# Mutating an antibody Fv against ribosomal protein eL30

The target is eukaryotic large ribosomal subunit protein eL30: MVAQKKTKKALENINSRLALVMKSGKYVLGYKQTLKTLRQGKAKLIIIANNTPALRKSEIEYYAMLAKTGVHHYNGNNIELGTACGKYFRVCTLSITDPGDSDIIRSMPSGDATEK

The starting antibody Fv is: VH: DVQLQESGPSLVKPSQTLSLTCSVTGDSISDDFWSWIRKFPGNRLEYMGYVNFKGRTDYNPSLKSRISITRDTSKNQYYLDLNSVTTEDTATYYCANVPMEYWGQGTLVTVSA VL: DIVLTQSPATLSVTPGNSVSLSCRASQSISNFLHWYQQKSHESPRLLIKYASTLESGIPSRFRGRGRGTRFRLSINSVETEDFGMYFCQQLLRPLITFGGGTKLEIK

Folding the sequences together gives this model.
């Protein structure tokens, strides 16, 4: 069975899907801007680096639950997520407001707050 | 500097609709999540539900058949309608944002014949 | 529904002494718990977010701790302005629920 290879490919594929969002979609980067998009109802998917401070993570998760927006816990730190976004700086959180040509939202395992 | 203030009747007859208004100043209700909470005699608090930035709502299941929360962004107000009230709906009603950093002063609504 | 049980129902204390209030959840709620104070004839005031984070403007004598199902609110050196009702609130699920409250009163 190719379960390990499938998991590795799925992680690699999120980076390529994210890169396509950066090219063809709309997004905001950072904690404050991410919260703003959740409160405004513009957020379609939230991505959180694995080293995001616990208070910030909890607050984002709560607002995402209220907004019914999916949250993806990125399997990498804020340096790795920044690189995946094509940036030379660290990204702890980001909000995708328009996936553009990317299927990143449809490719995510969803929680109860996310709908097809 | 965000302030919420409830207004509406203090006395409602059984079987009628309880209607309240929350006026918000210092912030726009077109963003965020805006809720109603009530406190019964005996100090029990009950979360009733909220309305969000698109007018979408999520209600306490115990009230789902009787409750409506709506808004008017041009007046910066949101509203509670609770249908078919009984004396058990006598409570102090509060408006608040979510997760509830800002609360209104509360308004006592008595349901009696 | 997630049930929050607060104890004691009433706590009598002499100003200057310290107290601790308990909130127990019927199932794990991680750190999704807030604490509120309500004085007579006032609206509730948010004290503690997410179990342990002090809200801006709240005196440092208030401290929250806990995770999972057991939570506590501590007040070091109670002042006369601290008397009133204290409520815990869970935010794990969209159906927000509150505890029954603890009344803090002068001994």
């Amino acid at each position: 069975m190719v379960a390990q290879k499938k998991t590795k490919k799925a992680l690699e594929n999120i980076n390529s899907r994210l890169a396509l969002v950066m090219k063809s979609g709309k997004y905001v980067l950072g904690y404050k801007q991410t919260l703003k998009t959740l409160r405004q109802g513009k957020a379609k998917l939230i991505i959180i680096a694995n080293n995001t401070p616990a208070l910030r993570k909890s607050e984002i998760e709560y607002y995402a639950m209220l907004a019914k927006t999916g949250v993806h816990h990125y399997n990498g730190n804020n340096i790795e997520l920044g690189t995946a976004c094509g940036k030379y700086f660290r990204v702890c959180t980001l909000s995708i407001t328009d996936p553009g040509d990317s299927d990143i939202i449809r490719s995510m395992p969803s929680g109860d707050a996310t709908e097809k | 500097d965000v302030q919420l203030q409830e207004s509406g009747p203090s006395l409602v007859k059984p079987s009628q609709t309880l209607s309240l208004t929350c006026s918000v100043t210092g912030d726009s209700i077109s963003d965020d999540f805006w809720s109603w909470i009530r406190k019964f005699p005996g100090n029990r608090l009950e979360y009733m539900g909220y309305v969000n930035f698109k007018g979408r709502t999520d209600y306490n299941p115990s009230l789902k058949s009787r409750i409506s929360i709506t808004r008017d962004t041009s007046k910066n107000q949101y509203y509670l309608d609770l249908n078919s009230v009984t004396t058990e709906d006598t409570a102090t009603y509060y408006c608040a944002n979510v997760p509830m950093e800002y609360w209104g002063q509360g308004t006592l609504v008595t349901v009696s014949a | 529904d997630i049930v929050l049980t607060q104890s004691p129902a009433t706590l009598s204390v002499t100003p200057g002494n310290s107290v601790s209030l308990s909130c127990r959840a019927s199932q794990s709620i991680s750190n999704f718990l807030h604490w509120y104070q309500q004085k007579s004839h006032e609206s509730p005031r948010l004290l503690i977010k997410y179990a342990s984070t002090l809200e801006s403007g709240i005196p440092s004598r208030f401290r929250g701790r806990g995770r999972g199902t057991r939570f506590r609110l501590s007040i070091n050196s109670v002042e006369t302005e601290d008397f009133g009702m204290y409520f815990c609130q869970q935010l794990l699920r969209p159906l927000i629920t509150f505890g029954g409250g603890t009344k803090l009163e002068i001994k």

The site centres on a target helix running from Leu55 to Ala67, which exposes Tyr62, Tyr63 and Leu66. Beside it, another helix ends at Arg39 and Gln40, turning into a loop at Gly41.

Antibody residues carry H: or L: for the heavy or light chain and are numbered sequentially along each; target residues have no prefix. All structures are models, and every statement about binding is computed from them rather than measured. Each variant is built on the template, the best design so far.

## Tyrosine in place of both H:Phe53 and L:Leu91

H:Phe53 lies against Gln40, Gly41 and Ala67, and L:Leu91 against Tyr62. Predicted binding is weaker. No reliable complex emerges, so neither tyrosine can be singled out.

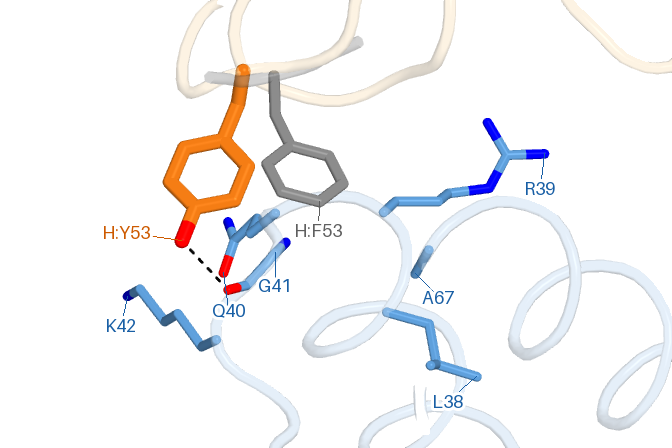
Tyrosine (orange) in place of H:Phe53 (gray), with target Gln40, Gly41 and Ala67 in blue. Each close-up shows one of several predicted models, with close polar atoms joined by dashes; the text follows the consensus of the predictions, so the two can differ.

## Proline in place of H:Phe33

This CDR-H1 ring covers Tyr63, Leu66 and Ala67. Predicted affinity decreases, and the binding mode is uncertain. Proline probably gives up nonpolar contact while constraining the backbone.

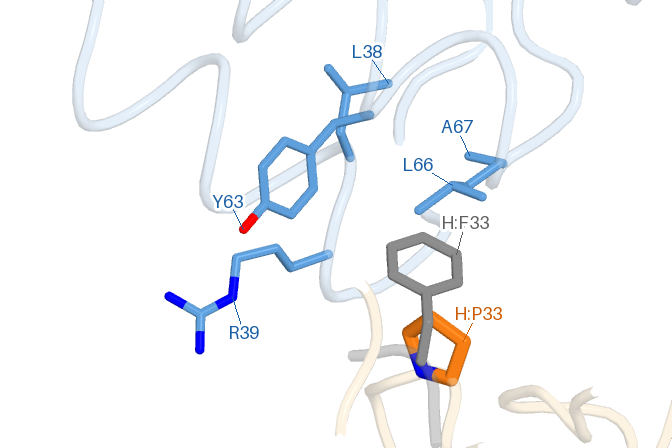
Proline in place of H:Phe33, overlaid on the earlier pose near Tyr63, Leu66 and Ala67.

## Alanine in place of H:Phe53

The ring against Gln40, Gly41 and Ala67 shrinks to a methyl group. The variant is predicted to bind much more tightly and becomes the template.

Alanine keeps only Gln40, but H:Phe33 now reaches Arg39, H:Asn52 hydrogen-bonds to the Leu66 backbone, and H:Lys54 meets Gly41 and escapes the like charge of Lys44. The ring seems to have kept its neighbours from settling.

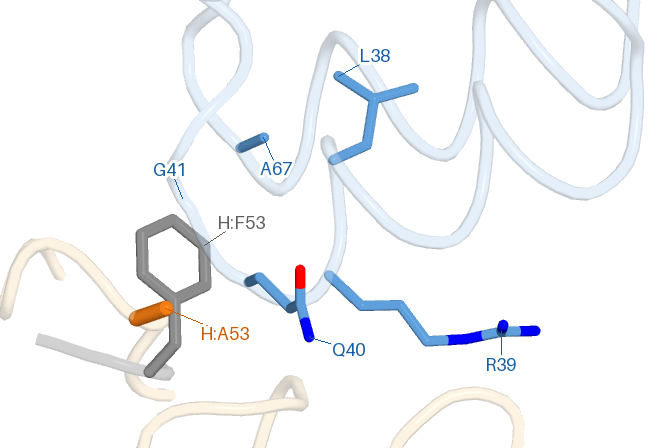
Alanine in place of H:Phe53, beside Gln40, Gly41 and Ala67.

## Glycine in place of H:Asp32

The aspartate rests against Arg39, making a salt bridge and a backbone-to-backbone hydrogen bond. Predicted affinity is essentially unchanged, and the template keeps aspartate. Only the backbone bond survives, suggesting that the side chain adds little overall.

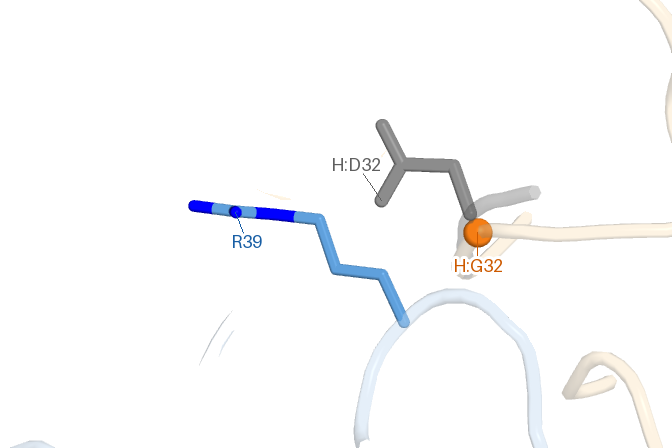
Glycine in place of H:Asp32, beside Arg39.

## Phenylalanine in place of H:Ala53, lysine in place of L:Arg93

H:Ala53 touches Gln40, while L:Arg93 sits near the positive Lys116. Predicted binding is much weaker. The lysine grazes Met65, and the ring regains Gly41 and Ala67 at the expense of the contacts its neighbours had gained. That reversal points to the ring, although the lysine may contribute.

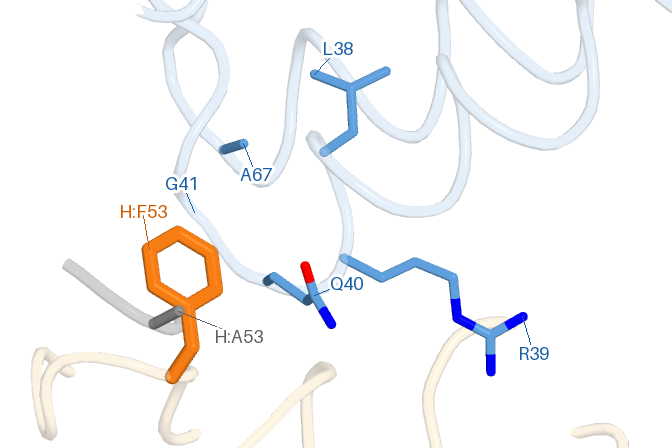
Phenylalanine in place of H:Ala53, near Gln40, Gly41 and Ala67.

## Glycine in place of H:Ser30, serine in place of H:Tyr50

H:Ser30 skims Arg39 and Gln40; H:Tyr50 leans on Leu66 and hydrogen-bonds to its backbone. Predicted affinity is far lower, with no dependable pose. Uncovering Leu66 is a plausible cause, but so is a more flexible CDR-H1.

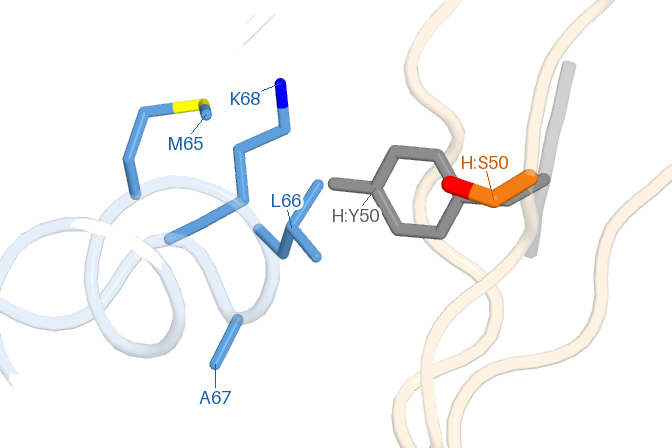
Serine in place of H:Tyr50, near Met65 and Leu66.

## Serine in place of L:Tyr50

This CDR-L2 tyrosine lies along Leu55 and Glu59, hydrogen-bonding to the latter. Predicted binding is weaker. Serine makes no lasting contact and is presumably too short to reach the helix.

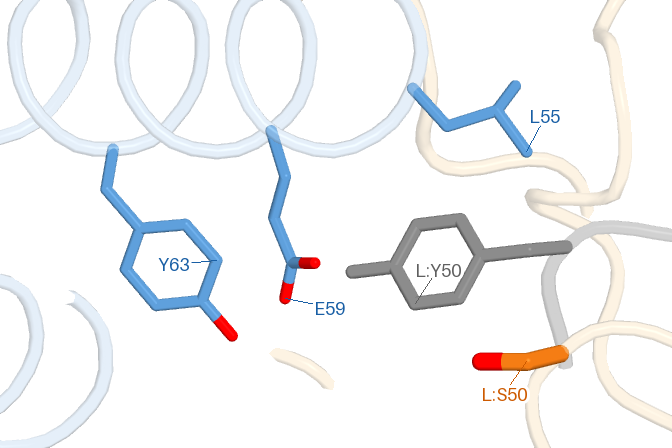
Serine in place of L:Tyr50, near Leu55 and Glu59.

## Isoleucine in place of H:Tyr50, tyrosine in place of H:Val98

Both original residues touch Leu66, with H:Tyr50 also bonding to its backbone. Predicted affinity decreases sharply. The complex cannot be placed confidently, but reshaping two partners of Leu66 may spoil the fit around it.

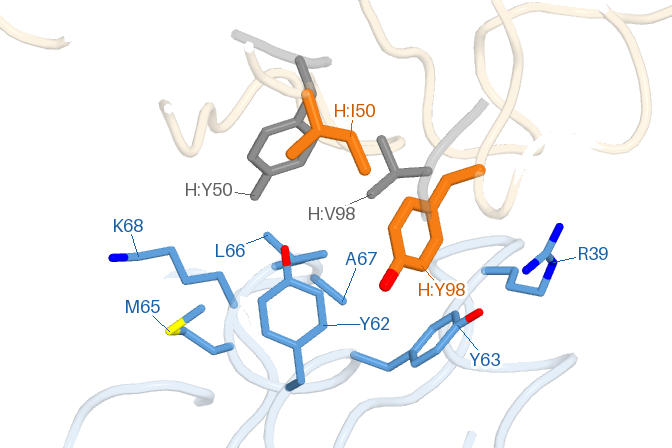
Isoleucine in place of H:Tyr50 and tyrosine in place of H:Val98, around Tyr62, Tyr63 and Leu66.

## Lysine in place of L:Leu91

The leucine sits against Tyr62. The variant is predicted to bind more weakly. Lysine keeps that contact, so the cost may lie in partly burying a charge beside the ring.

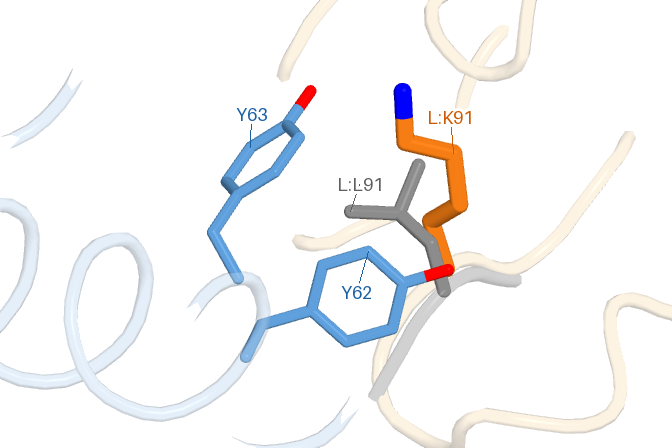
Lysine in place of L:Leu91, near Tyr62 and Tyr63.

## Phenylalanine in place of H:Tyr50, serine in place of L:Leu91

H:Tyr50 touches Leu66 and bonds to its backbone, and L:Leu91 meets Tyr62. Predicted affinity increases, and both mutations enter the template.

The new residues still touch those partners, but the Fv shifts. H:Arg56 takes over backbone bonding to Leu66 from H:Tyr50 and H:Asn52, despite approaching the positive Lys68, and H:Pro99 reaches Tyr62. H:Asp31 leaves Gln40, and H:Phe33 leaves Arg39. Trimming the side chains may permit closer seating, though their separate contributions are unknown.

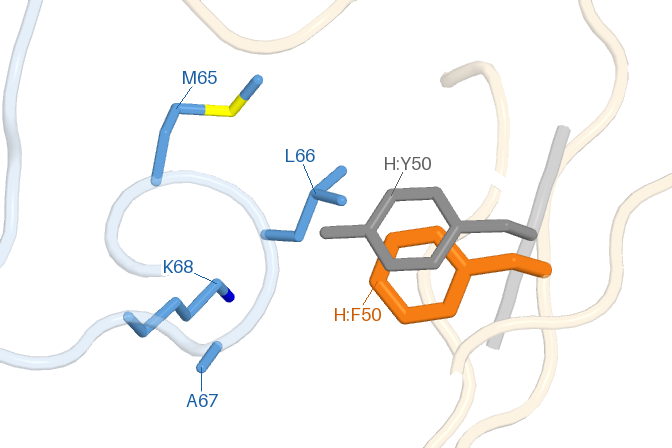
Phenylalanine in place of H:Tyr50, near Leu66 and Lys68.

## Valine in place of H:Phe33, tyrosine in place of L:Arg93

H:Phe33 spans Tyr63, Leu66 and Ala67, whereas L:Arg93 only brushes Met65. Predicted binding is much weaker.

Valine scarcely reaches Leu66, and tyrosine finds no stable partner. The pose moves, H:Asn52 replaces H:Arg56 at the Leu66 backbone, and H:Asp32 loses its packing against Arg39. The missing ring is the likelier cause.

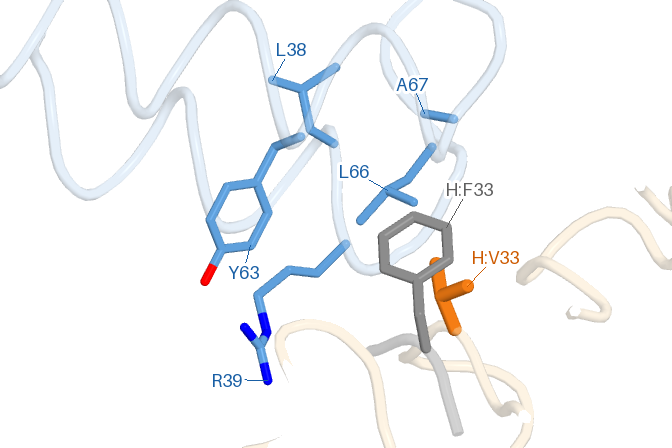
Valine in place of H:Phe33, near Tyr63, Leu66 and Ala67.

## Serine in place of L:Tyr50, phenylalanine in place of L:Ile96

L:Tyr50 now covers Leu55, Ser58, Glu59 and Tyr62, while L:Ile96 grazes Tyr62 and Leu66. Predicted affinity is far lower, and the pose is unresolved. Serine alone was unfavourable earlier; phenylalanine may add crowding.

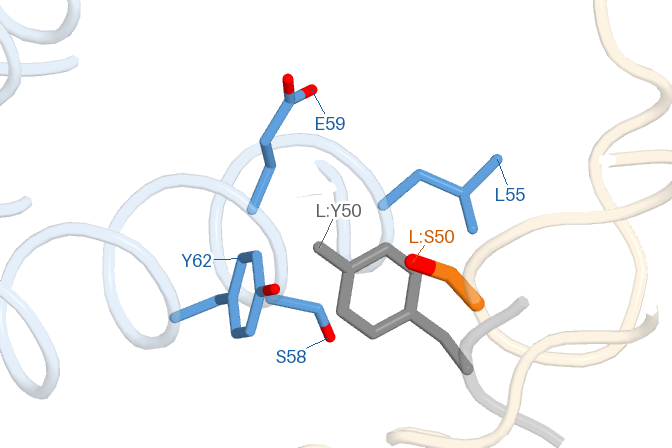
Serine in place of L:Tyr50, facing Leu55, Ser58, Glu59 and Tyr62.

## Leucine in place of H:Phe50, lysine in place of H:Ala53

H:Phe50 contacts Leu66, and H:Ala53 contacts Gln40. The variant is predicted to bind far more weakly. Without a trustworthy pose, both the lost ring and the renewed bulk near Gln40 remain suspects.

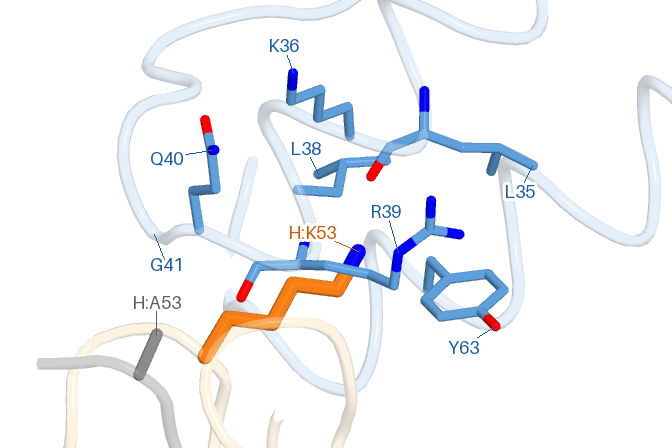
Lysine in place of H:Ala53, overlaid on the earlier pose near Lys36, Arg39 and Gln40.

## Aspartate in place of H:Phe33, serine in place of H:Val98

Between them, the original residues cover Tyr62, Tyr63, Leu66 and Ala67. Predicted affinity decreases steeply, and no convincing complex forms. Small polar groups probably match this largely nonpolar surface poorly.

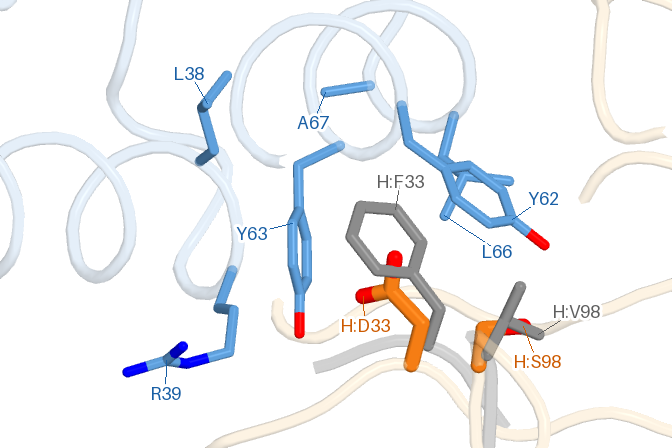
Aspartate in place of H:Phe33 and serine in place of H:Val98, overlaid on the earlier pose near Tyr62, Tyr63 and Leu66.

## Proline in place of L:Thr53

The threonine touches Leu55. Predicted binding is about the same, so the template stands. Proline keeps Leu55 while L:Tyr50 lets go of it, suggesting a tolerant edge of the site.

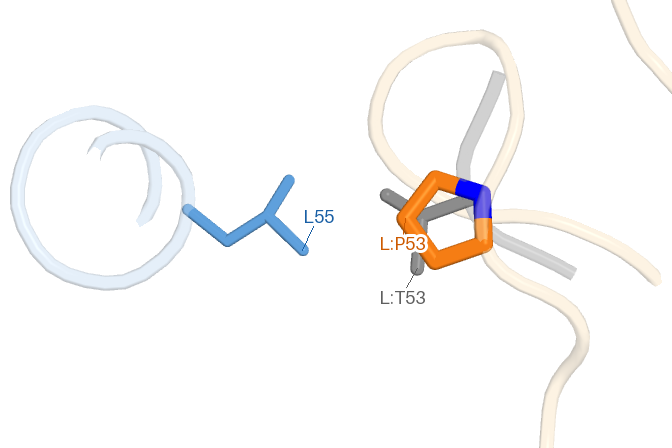
Proline in place of L:Thr53, beside Leu55.

## Phenylalanine in place of L:His34

The histidine rests against Tyr62. Predicted affinity is much lower.

Phenylalanine hardly meets Tyr62, and the Fv moves. H:Val98 loses Tyr62, H:Phe33 trades Tyr63 for Arg39, and L:Phe32 loses Glu61. A new salt bridge from H:Glu101 to Arg39 apparently cannot compensate. The smaller, polar histidine seems to fit this space better.

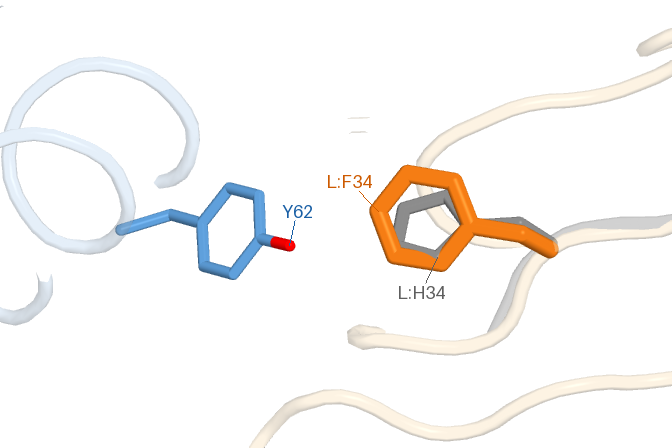
Phenylalanine in place of L:His34 near Tyr62, with the earlier binder overlaid on the new pose.

## Tryptophan in place of H:Asp58, methionine in place of H:Pro99

H:Asp58 skims Lys68, and H:Pro99 sits against Tyr62 and Tyr63. Predicted binding is far weaker.

Methionine keeps both tyrosines, but tryptophan has no steady partner. H:Asp31 bonds to Gln40, H:Asp32 bonds to Tyr63, and H:Phe33 reaches Arg39. However, H:Asp32 loses its backbone bond to Arg39, and H:Arg56 releases both Lys68 and the Leu66 backbone. Those backbone bonds may outweigh the gains.

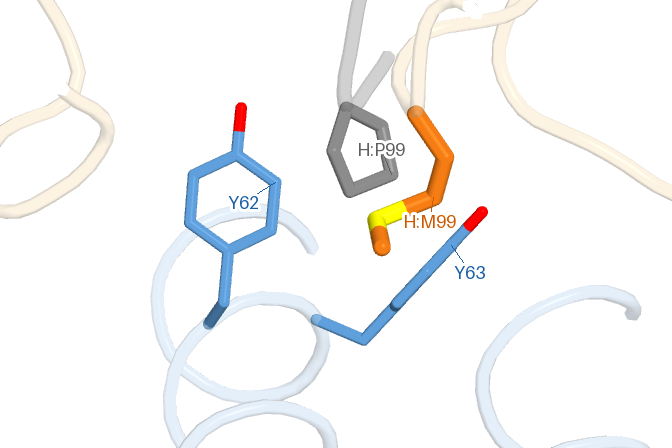
Methionine in place of H:Pro99, beside Tyr62 and Tyr63.

## Glycine in place of H:Asp32, tyrosine in place of L:Leu92

H:Asp32 touches Arg39 and bonds to its backbone, now without a salt bridge; L:Leu92 brushes Met65. Predicted affinity is higher, and both mutations are kept.

Glycine preserves the backbone bond, H:Asp31 lies against Arg39 in a new salt bridge, and H:Phe33 reaches Leu38. The tyrosine still only brushes Met65. Glycine may let the loop adjust, but it was neutral on an earlier template, so credit belongs to the pair.

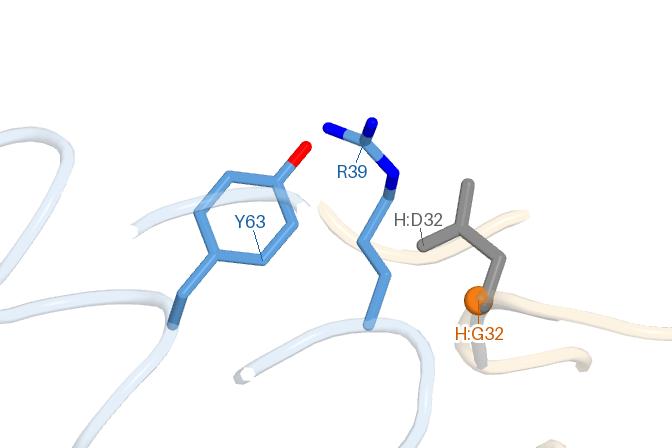
Glycine in place of H:Asp32, near Arg39 and Tyr63.

## The final design and what eL30 asks of a binder

This last variant is the best overall: VH: DVQLQESGPSLVKPSQTLSLTCSVTGDSISDGFWSWIRKFPGNRLEYMGFVNAKGRTDYNPSLKSRISITRDTSKNQYYLDLNSVTTEDTATYYCANVPMEYWGQGTLVTVSA VL: DIVLTQSPATLSVTPGNSVSLSCRASQSISNFLHWYQQKSHESPRLLIKYASTLESGIPSRFRGRGRGTRFRLSINSVETEDFGMYFCQQSYRPLITFGGGTKLEIK

It carries H:Gly32, H:Phe50, H:Ala53, L:Ser91 and L:Tyr92. Its interface is confidently modelled, and it is predicted to bind much more tightly than the starting Fv.

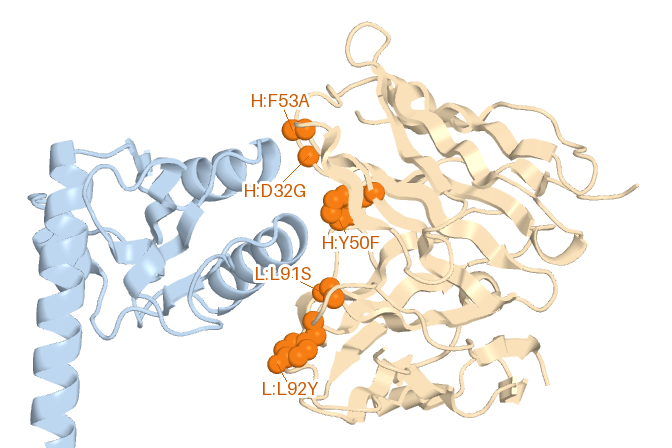
The final complex, with eL30 pale blue, the Fv pale orange and the mutated side chains as orange spheres.

The predictions favor nonpolar cover over Tyr62, Tyr63, Leu66 and Ala67, supplied by the rings of H:Phe33 and H:Phe50 with the compact H:Val98 and H:Pro99. In the light chain, they favor the long aromatic L:Tyr50 along the helix and L:His34 beside Tyr62, with the small, uncharged L:Ser91 nearby. By Gln40 they prefer a small side chain, H:Ala53, and the best model holds the backbones of Arg39 and Leu66 through H:Gly32 and H:Arg56.

They argue against bulk at H:53, lysine at L:91, phenylalanine at L:34 and loss of the rings at H:33 or L:50. Removing the ring at H:50 also looks costly, though that was tried only alongside other mutations.